Client: The target is the plasmid stabilization protein from Gammaproteobacteria.

Target sequence: MSTVQYSRTAIKGIQKLPANIADQFRTAFQEIADNRGNWNVKKLAGREGYRLRIGGYRGIYKIEGEQVMVLVLDVGPHGGIYK

Starting minibinder sequence: MKIKELLEKDGRVDVELYSPKDGKIIKGIVYISKTKNGIEILLYIPDESDPGGIAMILNEEQANKYLDFIKENIDKIYTFEDIKKVVEEFLKKQ

Computed backbone of the complex, before any changes:
């Protein structure tokens, strides 16, 4: 049974997300913790951690042992901007 | 109150857990939501200086047991390290 740790910043971030996006991030992090799913992730350049994208939003996380640690959840550079 | 009843309206809810000895002090916050993979329970404290909280996804029976376990241990929760201990203790019983 895998757990997901959320930083204070990530807790604040997830509370500001649209409900459907927040649900997708929660699902994604649990599936990533279980080594399942096919989510839009990339390893961060030159540092530990990964970036997950869902619907113009991004999540920054890292994996310590078997623990997924969510660090930030927010609007990506162009998320929410319609042009 | 059981998880099913808490989630009846919106499929998500914040539950503030108060100290049994001082009902005006919030000791912890439980964010509960229904997801495709089960019920997610995120436990954290209202102290912004602490590093955050821990979530896990459980079936309905386990989620009810976990919520009860958190309530039984709420007086022991002051910091994130206490949350880790509560989570670890619950998981040992699974």
């Amino acid at each position: 049974m895998s757990t997901v740790q959320y930083s204070r910043t990530a807790i604040k971030g997830i509370q500001k997300l649209p409900a459907n996006i927040a649900d997708q991030f929660r699902t994604a992090f649990q599936e990533i913790a279980d080594n399942r799913g096919n989510w839009n992730v990339k390893k961060l350049a030159g540092r530990e951690g990964y970036r997950l994208r869902i619907g113009g939003y991004r999540g920054i996380y890292k994996i310590e042992g078997e623990q997924v640690m969510v660090l930030v959840l927010d609007v990506g550079p162009h998320g929410g901007i319609y042009k | 109150m059981k998880i099913k009843e808490l989630l009846e309206k919106d499929g998500r809810v914040d539950v503030e857990l108060y100290s049994p000895k001082d009902g005006k002090i919030i000791k912890g916050i439980v964010y509960i939501s229904k997801t495709k993979n089960g019920i997610e329970i995120l436990l954290y404290i209202p102290d912004e200086s602490d590093p955050g909280g821990i979530a896990m996804i459980l079936n309905e029976e386990q989620a009810n047991k976990y919520l009860d376990f958190i309530k039984e241990n709420i007086d022991k929760i002051y910091t994130f390290e206490d949350i880790k201990k509560v989570v670890e203790e619950f998981l040992k019983k699974q």

Consultant: All the structures and binding outcomes we discuss are computed predictions, and none is a measurement.

Client: True or false: N37Q/M56Y makes the binder weaker than the starting design, our first reference.

Consultant: True, it is predicted to become far weaker. In the reference, binder loop residue N37 hydrogen-bonds to target E31, and M56, on the binder's fourth strand, rests against target T3. Glutamine lengthens the first side chain and tyrosine adds a ring to the second. The variant has no reliable docked structure, so either change could be responsible.

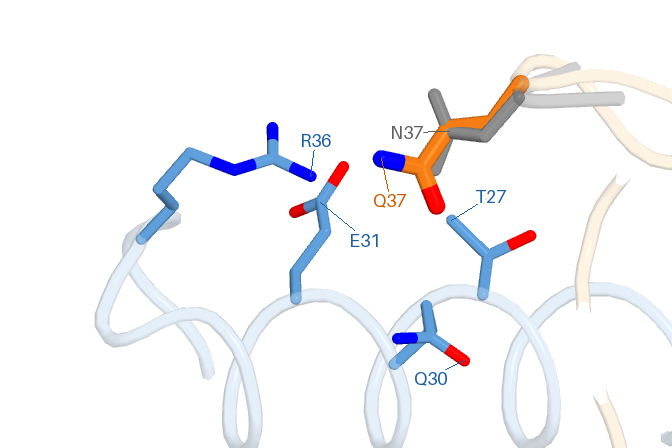
Binder N37Q near target T27, Q30, E31 and R36, with the old side chain gray, the new one orange and target residues blue. The close-ups each come from a single predicted structure, whose polar contacts are dashed; a bond that most other predictions lack is treated as absent in the text.

Client: Would you expect A55H/F80I to help this binder engage the target?

Consultant: No, it is expected to hinder engagement severely. Binder A55, on the fourth strand, pairs its backbone with target V4 and sits against target Y6, while F80, on the binder's third helix, meets target Q5. The new contacts are uncertain, but histidine may crowd the paired strands, and isoleucine offers less surface than the ring it replaces.

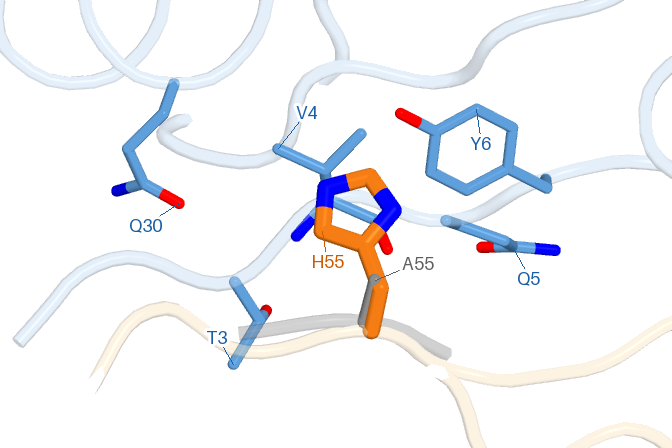
Binder A55H, overlaid on the reference pose, with target T3, V4, Q5, Y6 and Q30.

Client: Might the L42K/D47E variant bind more poorly?

Consultant: Yes, much poorer binding is expected. L42, on the binder's third strand, grazes target Y6 and I11, and binder loop residue D47 just reaches target R8. No dependable binding arrangement emerges. Since D47E keeps its charge, I suspect the lysine, which brings a charge toward aromatic and aliphatic side chains, although the pair doesn't isolate it.

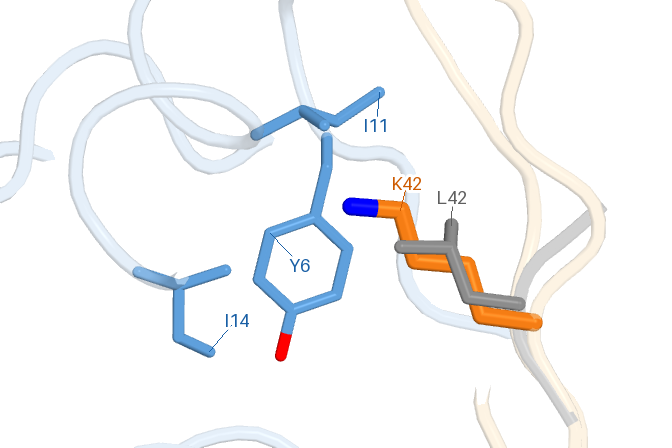
Binder L42K, overlaid on the reference pose, with target Y6, I11 and I14.

Client: Does L42E/A55S leave affinity intact?

Consultant: No, predicted affinity drops sharply, and the variant's placement is uncertain. Binder L42 and A55 both lie by target Y6 in the reference, and both become polar here. With either charge at binder position 42 accompanying a large loss, the cost may come from stripping water off a charged group, whatever its sign.

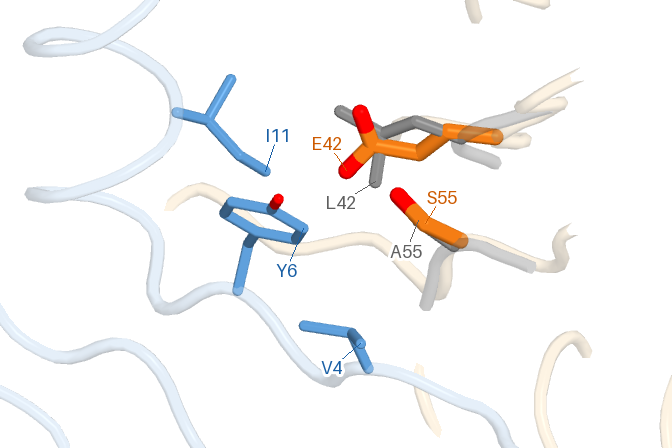
Binder L42E/A55S, overlaid on the reference pose, with target V4, Y6 and I11.

Client: I'm tempted to drop A55Y/I57T from the panel. Would that mean missing a better binder?

Consultant: No, drop it; modelled binding declines steeply. Tyrosine puts a large ring where the binder's A55 methyl meets target Y6. Farther along that strand, threonine shrinks the nonpolar surface that binder I57 presents to target Q30. Both are plausible costs, but there is no trustworthy complex to check them against.

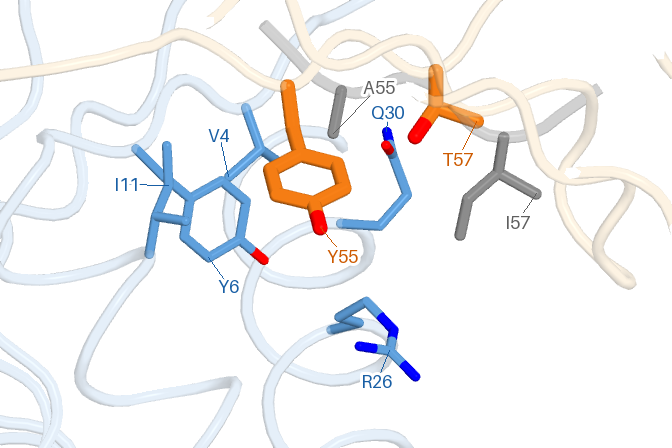
Binder A55Y/I57T with target V4, Y6, I11, R26 and Q30.

Client: Does N37H/F80A leave binding unchanged?

Consultant: No, predicted binding goes far down, so the starting design remains the reference. Histidine alters the binder's hydrogen-bond partner for target E31, and alanine removes the ring lying against target Q5. That ring might also support the binder's own fold. With no settled pose, the causes can't be separated.

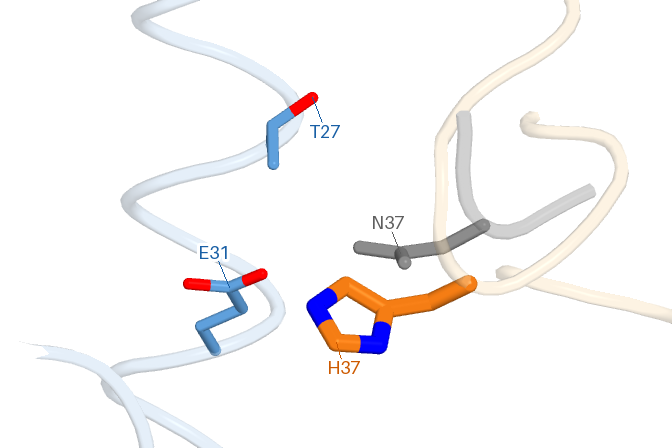
Binder N37H, overlaid on the reference pose, with target T27 and E31.

Client: True or false: P51K/F80W makes this a weaker binder.

Consultant: False, it is predicted to become far stronger, and it is now the reference. Binder loop residue P51 has a backbone hydrogen bond with target R8, whereas K51 has one involving target Q5. Binder W80 keeps the contact with that same Q5, using a broader ring. Elsewhere, binder Y31 gains a hydrogen bond to target Q15, and binder S33 settles against target R26. A loop freed from proline and a larger aromatic face may both contribute, but neither earns the credit alone.

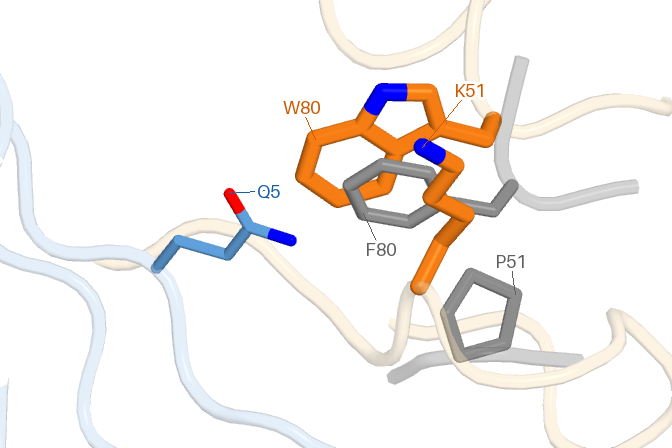
Binder P51K/F80W with target Q5.

Client: Would you expect Y31T/N37H to help engagement?

Consultant: No, it is expected to hinder it. Y31, on the binder's second strand, lies against target I11 and Q15 and hydrogen-bonds to the latter, while the shorter threonine makes no lasting contact. Binder H37 keeps the hydrogen bond to target E31 and adds packing there, which points to the missing tyrosine as the likelier cause. Binder Y44 picks up a bond to target Q15, but binder E40 loses one to target Y6.

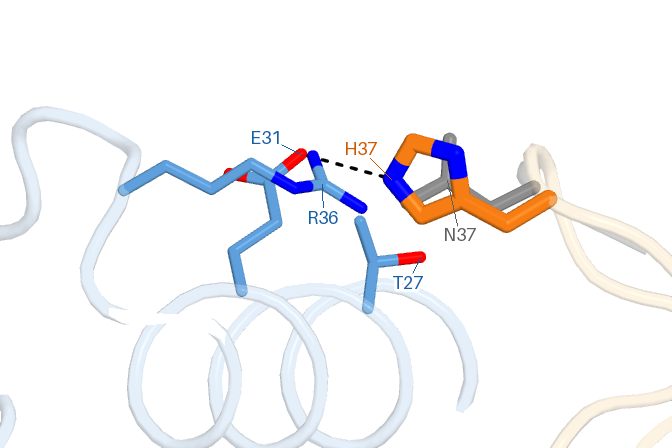
Binder N37H with target T27, E31 and R36.

Client: Might E40W/T79D bind the target more poorly?

Consultant: No, it is predicted to bind better, and both mutations join the reference. E40, on the binder's third strand, forms a salt bridge with target R26. Tryptophan gives that up, yet keeps the packing on target R26 and a hydrogen bond to target Y6, and now also lies against that tyrosine. Its flat ring may suit these neighbours better than a charge does. Binder S33 gains a bond to target D23 and binder K36 meets target T27, though binder Y31 loses its packing on target Q15. Binder loop position 79 has no stable target contact before or after.

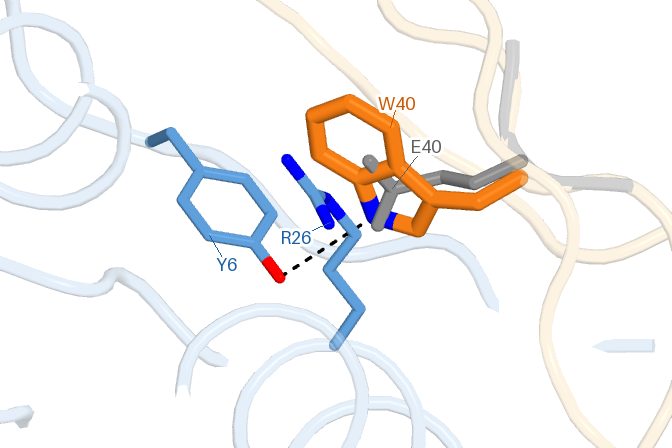
Binder E40W with target Y6 and R26.

Client: Does L42R/G53P leave affinity intact?

Consultant: No, computed affinity falls a long way, with no convincing docking. In the reference, binder L42 nestles against target Y6 and I11, and binder G53, on the fourth strand, pairs backbones with target Y6. Arginine again brings charge to that nonpolar patch. Proline lacks a backbone NH and restricts backbone shape, so it could disrupt the pairing.

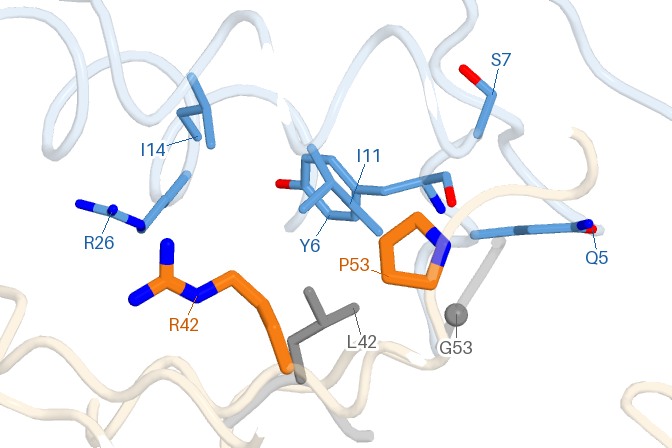
Binder L42R/G53P, overlaid on the reference pose, with target Q5, Y6, S7, I11, I14 and R26.

Client: If I drop S33N/A55I, would I miss a better binder?

Consultant: No, predicted binding declines heavily. S33, on the binder's second strand, hydrogen-bonds to target D23 and R26, and the longer asparagine may not fit that geometry. Branched isoleucine may crowd the spot where binder A55 meets target V4 and Y6. Both are inferences, since the variant can't be placed reliably.

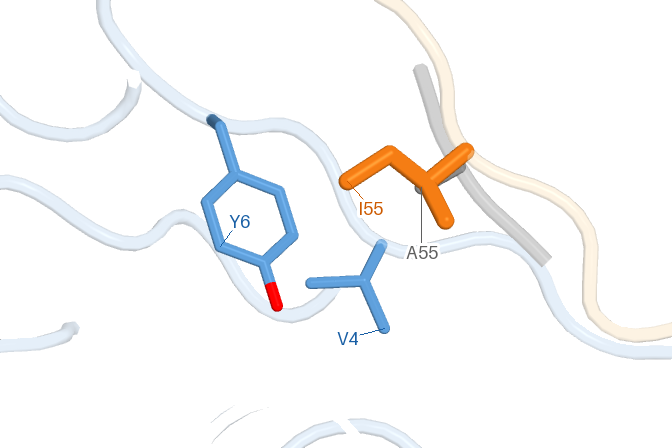
Binder A55I with target V4 and Y6.

Client: Does K51T/V87E leave binding unchanged?

Consultant: No, modelled binding goes down. Binder K51's backbone hydrogen bond to target Q5 disappears, and threonine only brushes target Q5, Y6 and S7. Position 87, on the binder's third helix, skims target T3 as either valine or glutamate, while binder M56 loses its packing there. The looser loop contact and the added charge are both possible causes.

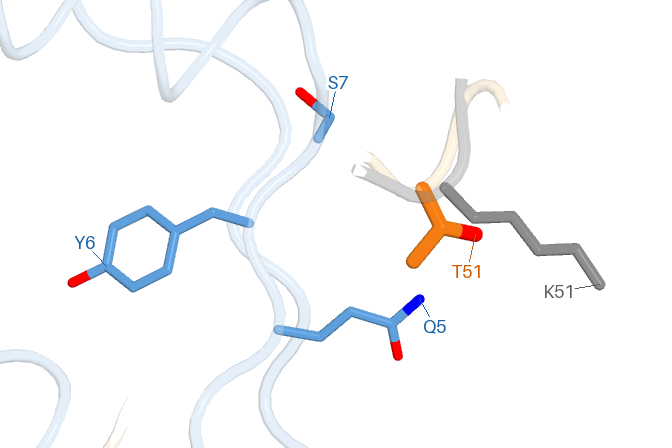
Binder K51T with target Q5, Y6 and S7.

Client: True or false: K36S/A55L weakens the binder.

Consultant: True, it is predicted to be far weaker, and its bound position is unresolved. Serine would shorten the reach of binder loop residue K36 toward target T27, and leucine adds bulk beside target Y6. Every variant replacing binder A55 fares badly, suggesting a tight fit there, although each also carries another mutation.

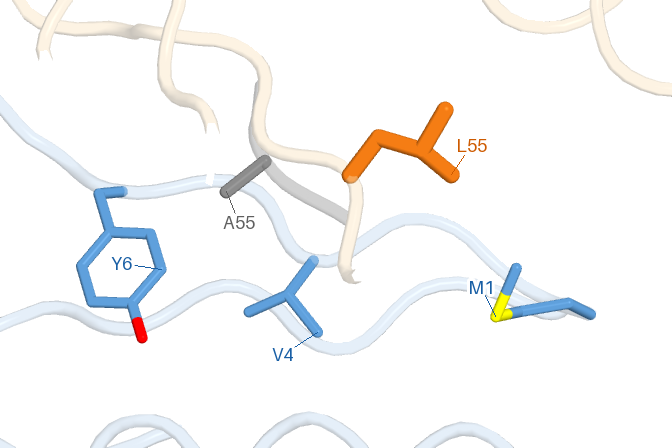
Binder A55L with target M1, V4 and Y6.

Client: Would you expect G28Y/Y78E to help the binder engage?

Consultant: Yes, it is predicted to help, and this variant becomes the reference. Neither binder position, 28 on the second strand or 78 in a loop, keeps contact with the target before or after, so direct contacts don't explain the gain. Elsewhere, binder Y31 gains packing against target I11 and Q15, while binder K36 leaves target T27 and binder W40 loses its hydrogen bond to target Y6. The effect may be indirect.

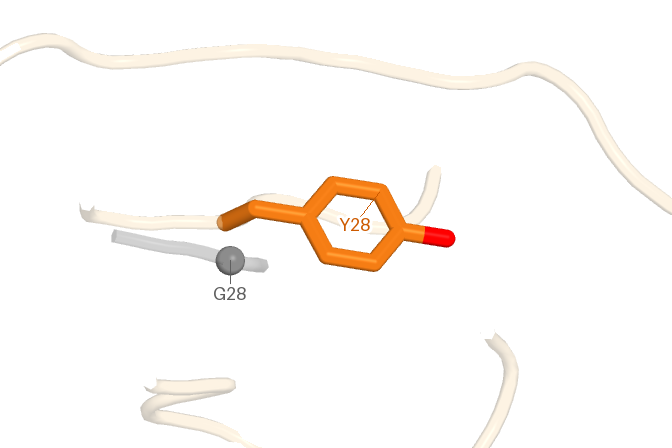
Binder G28Y, with no target residue close enough to be drawn.

Client: Might S33V/I57L bind more poorly?

Consultant: Yes, far poorer binding is expected. Binder L57 preserves isoleucine's backbone hydrogen bond and packing with target Q30. Binder V33 still touches target R26 but, lacking a hydroxyl, loses the bonds to target D23 and R26. Binder Y31 also loses its hold on target I11 and Q15. New contacts elsewhere with target M1, D23 and T27 don't compensate. Losing the serine looks the likelier cause.

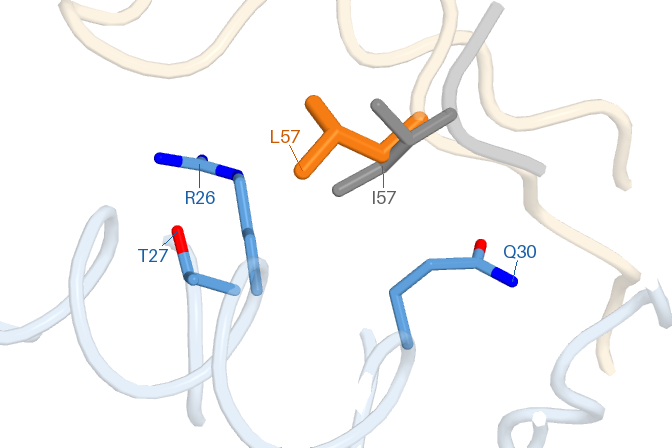
Binder I57L with target R26, T27 and Q30.

Client: Does T35Y/N37T leave affinity intact?

Consultant: No, predicted affinity drops. T35, on the binder's second strand, rests on target R26, whereas tyrosine lies against target T27 instead. Binder N37 bonds to target E31, but threonine has no persistent contact, perhaps because it is too short. Binder S33 also loses its bond and packing with target R26, leaving that helix less thoroughly held.

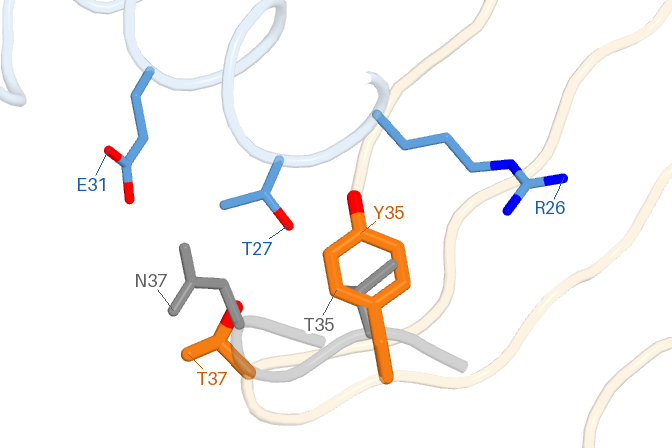
Binder T35Y/N37T with target R26, T27 and E31.

Client: I'm tempted to drop S33K/G53L. Would I be missing a better binder?

Consultant: No, drop it; computed binding is much worse. Binder L53 retains the backbone pairing with target Y6 and even adds packing on target Y6, R8 and I11. However, binder K33 only leans on target R26, without serine's bonds to target D23 and R26, and binder Y31 again loses target I11 and Q15. Lysine may be unfavorable beside arginine, or leucine may displace the binder's tyrosine. Extra contact at one site need not improve the whole interface.

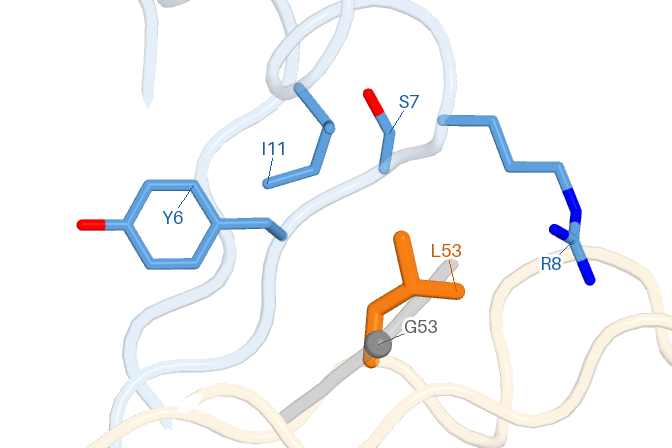
Binder G53L with target Y6, S7, R8 and I11.

Client: Which design is best overall?

Consultant: The reference carrying G28Y/E40W/P51K/Y78E/T79D/F80W. It is predicted to bind far better than the start, with a confidently modelled interface.

Final sequence: MKIKELLEKDGRVDVELYSPKDGKIIKYIVYISKTKNGIWILLYIPDESDKGGIAMILNEEQANKYLDFIKENIDKIEDWEDIKKVVEEFLKKQ

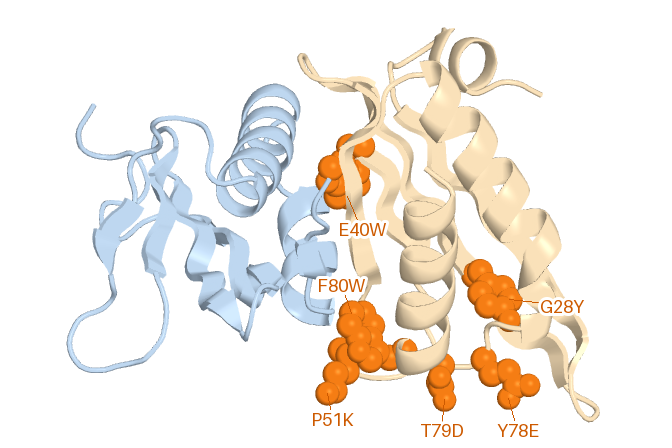
The whole final complex, with the target pale blue, the binder pale orange and side chains that differ from the start as orange spheres.

Client: What does this target want from a binder?

Consultant: The predictions favor a binder strand paired with target V4 and Y6, with small residues at binder G53 and A55. Nonpolar binder I54, I57 and L58 flank that pairing, meeting target T3, Q30 and M1 respectively. Aromatic or aliphatic binder side chains cover the adjoining surface: Y31 on target I11 and Q15, W40 on target Y6 and R26, and L42 and Y44 on target I11. Binder K51 and W80 are favored together at target Q5. Along the target helix bearing D23, R26 and E31, the preference is for compact polar residues, binder S33, T35 and N37.

The predictions argue against charge at binder position 42, replacing binder S33, G53 or A55, and shrinking the binder's rings at 31 or 80. Because the mutations all come in pairs, these single-position preferences remain inferences.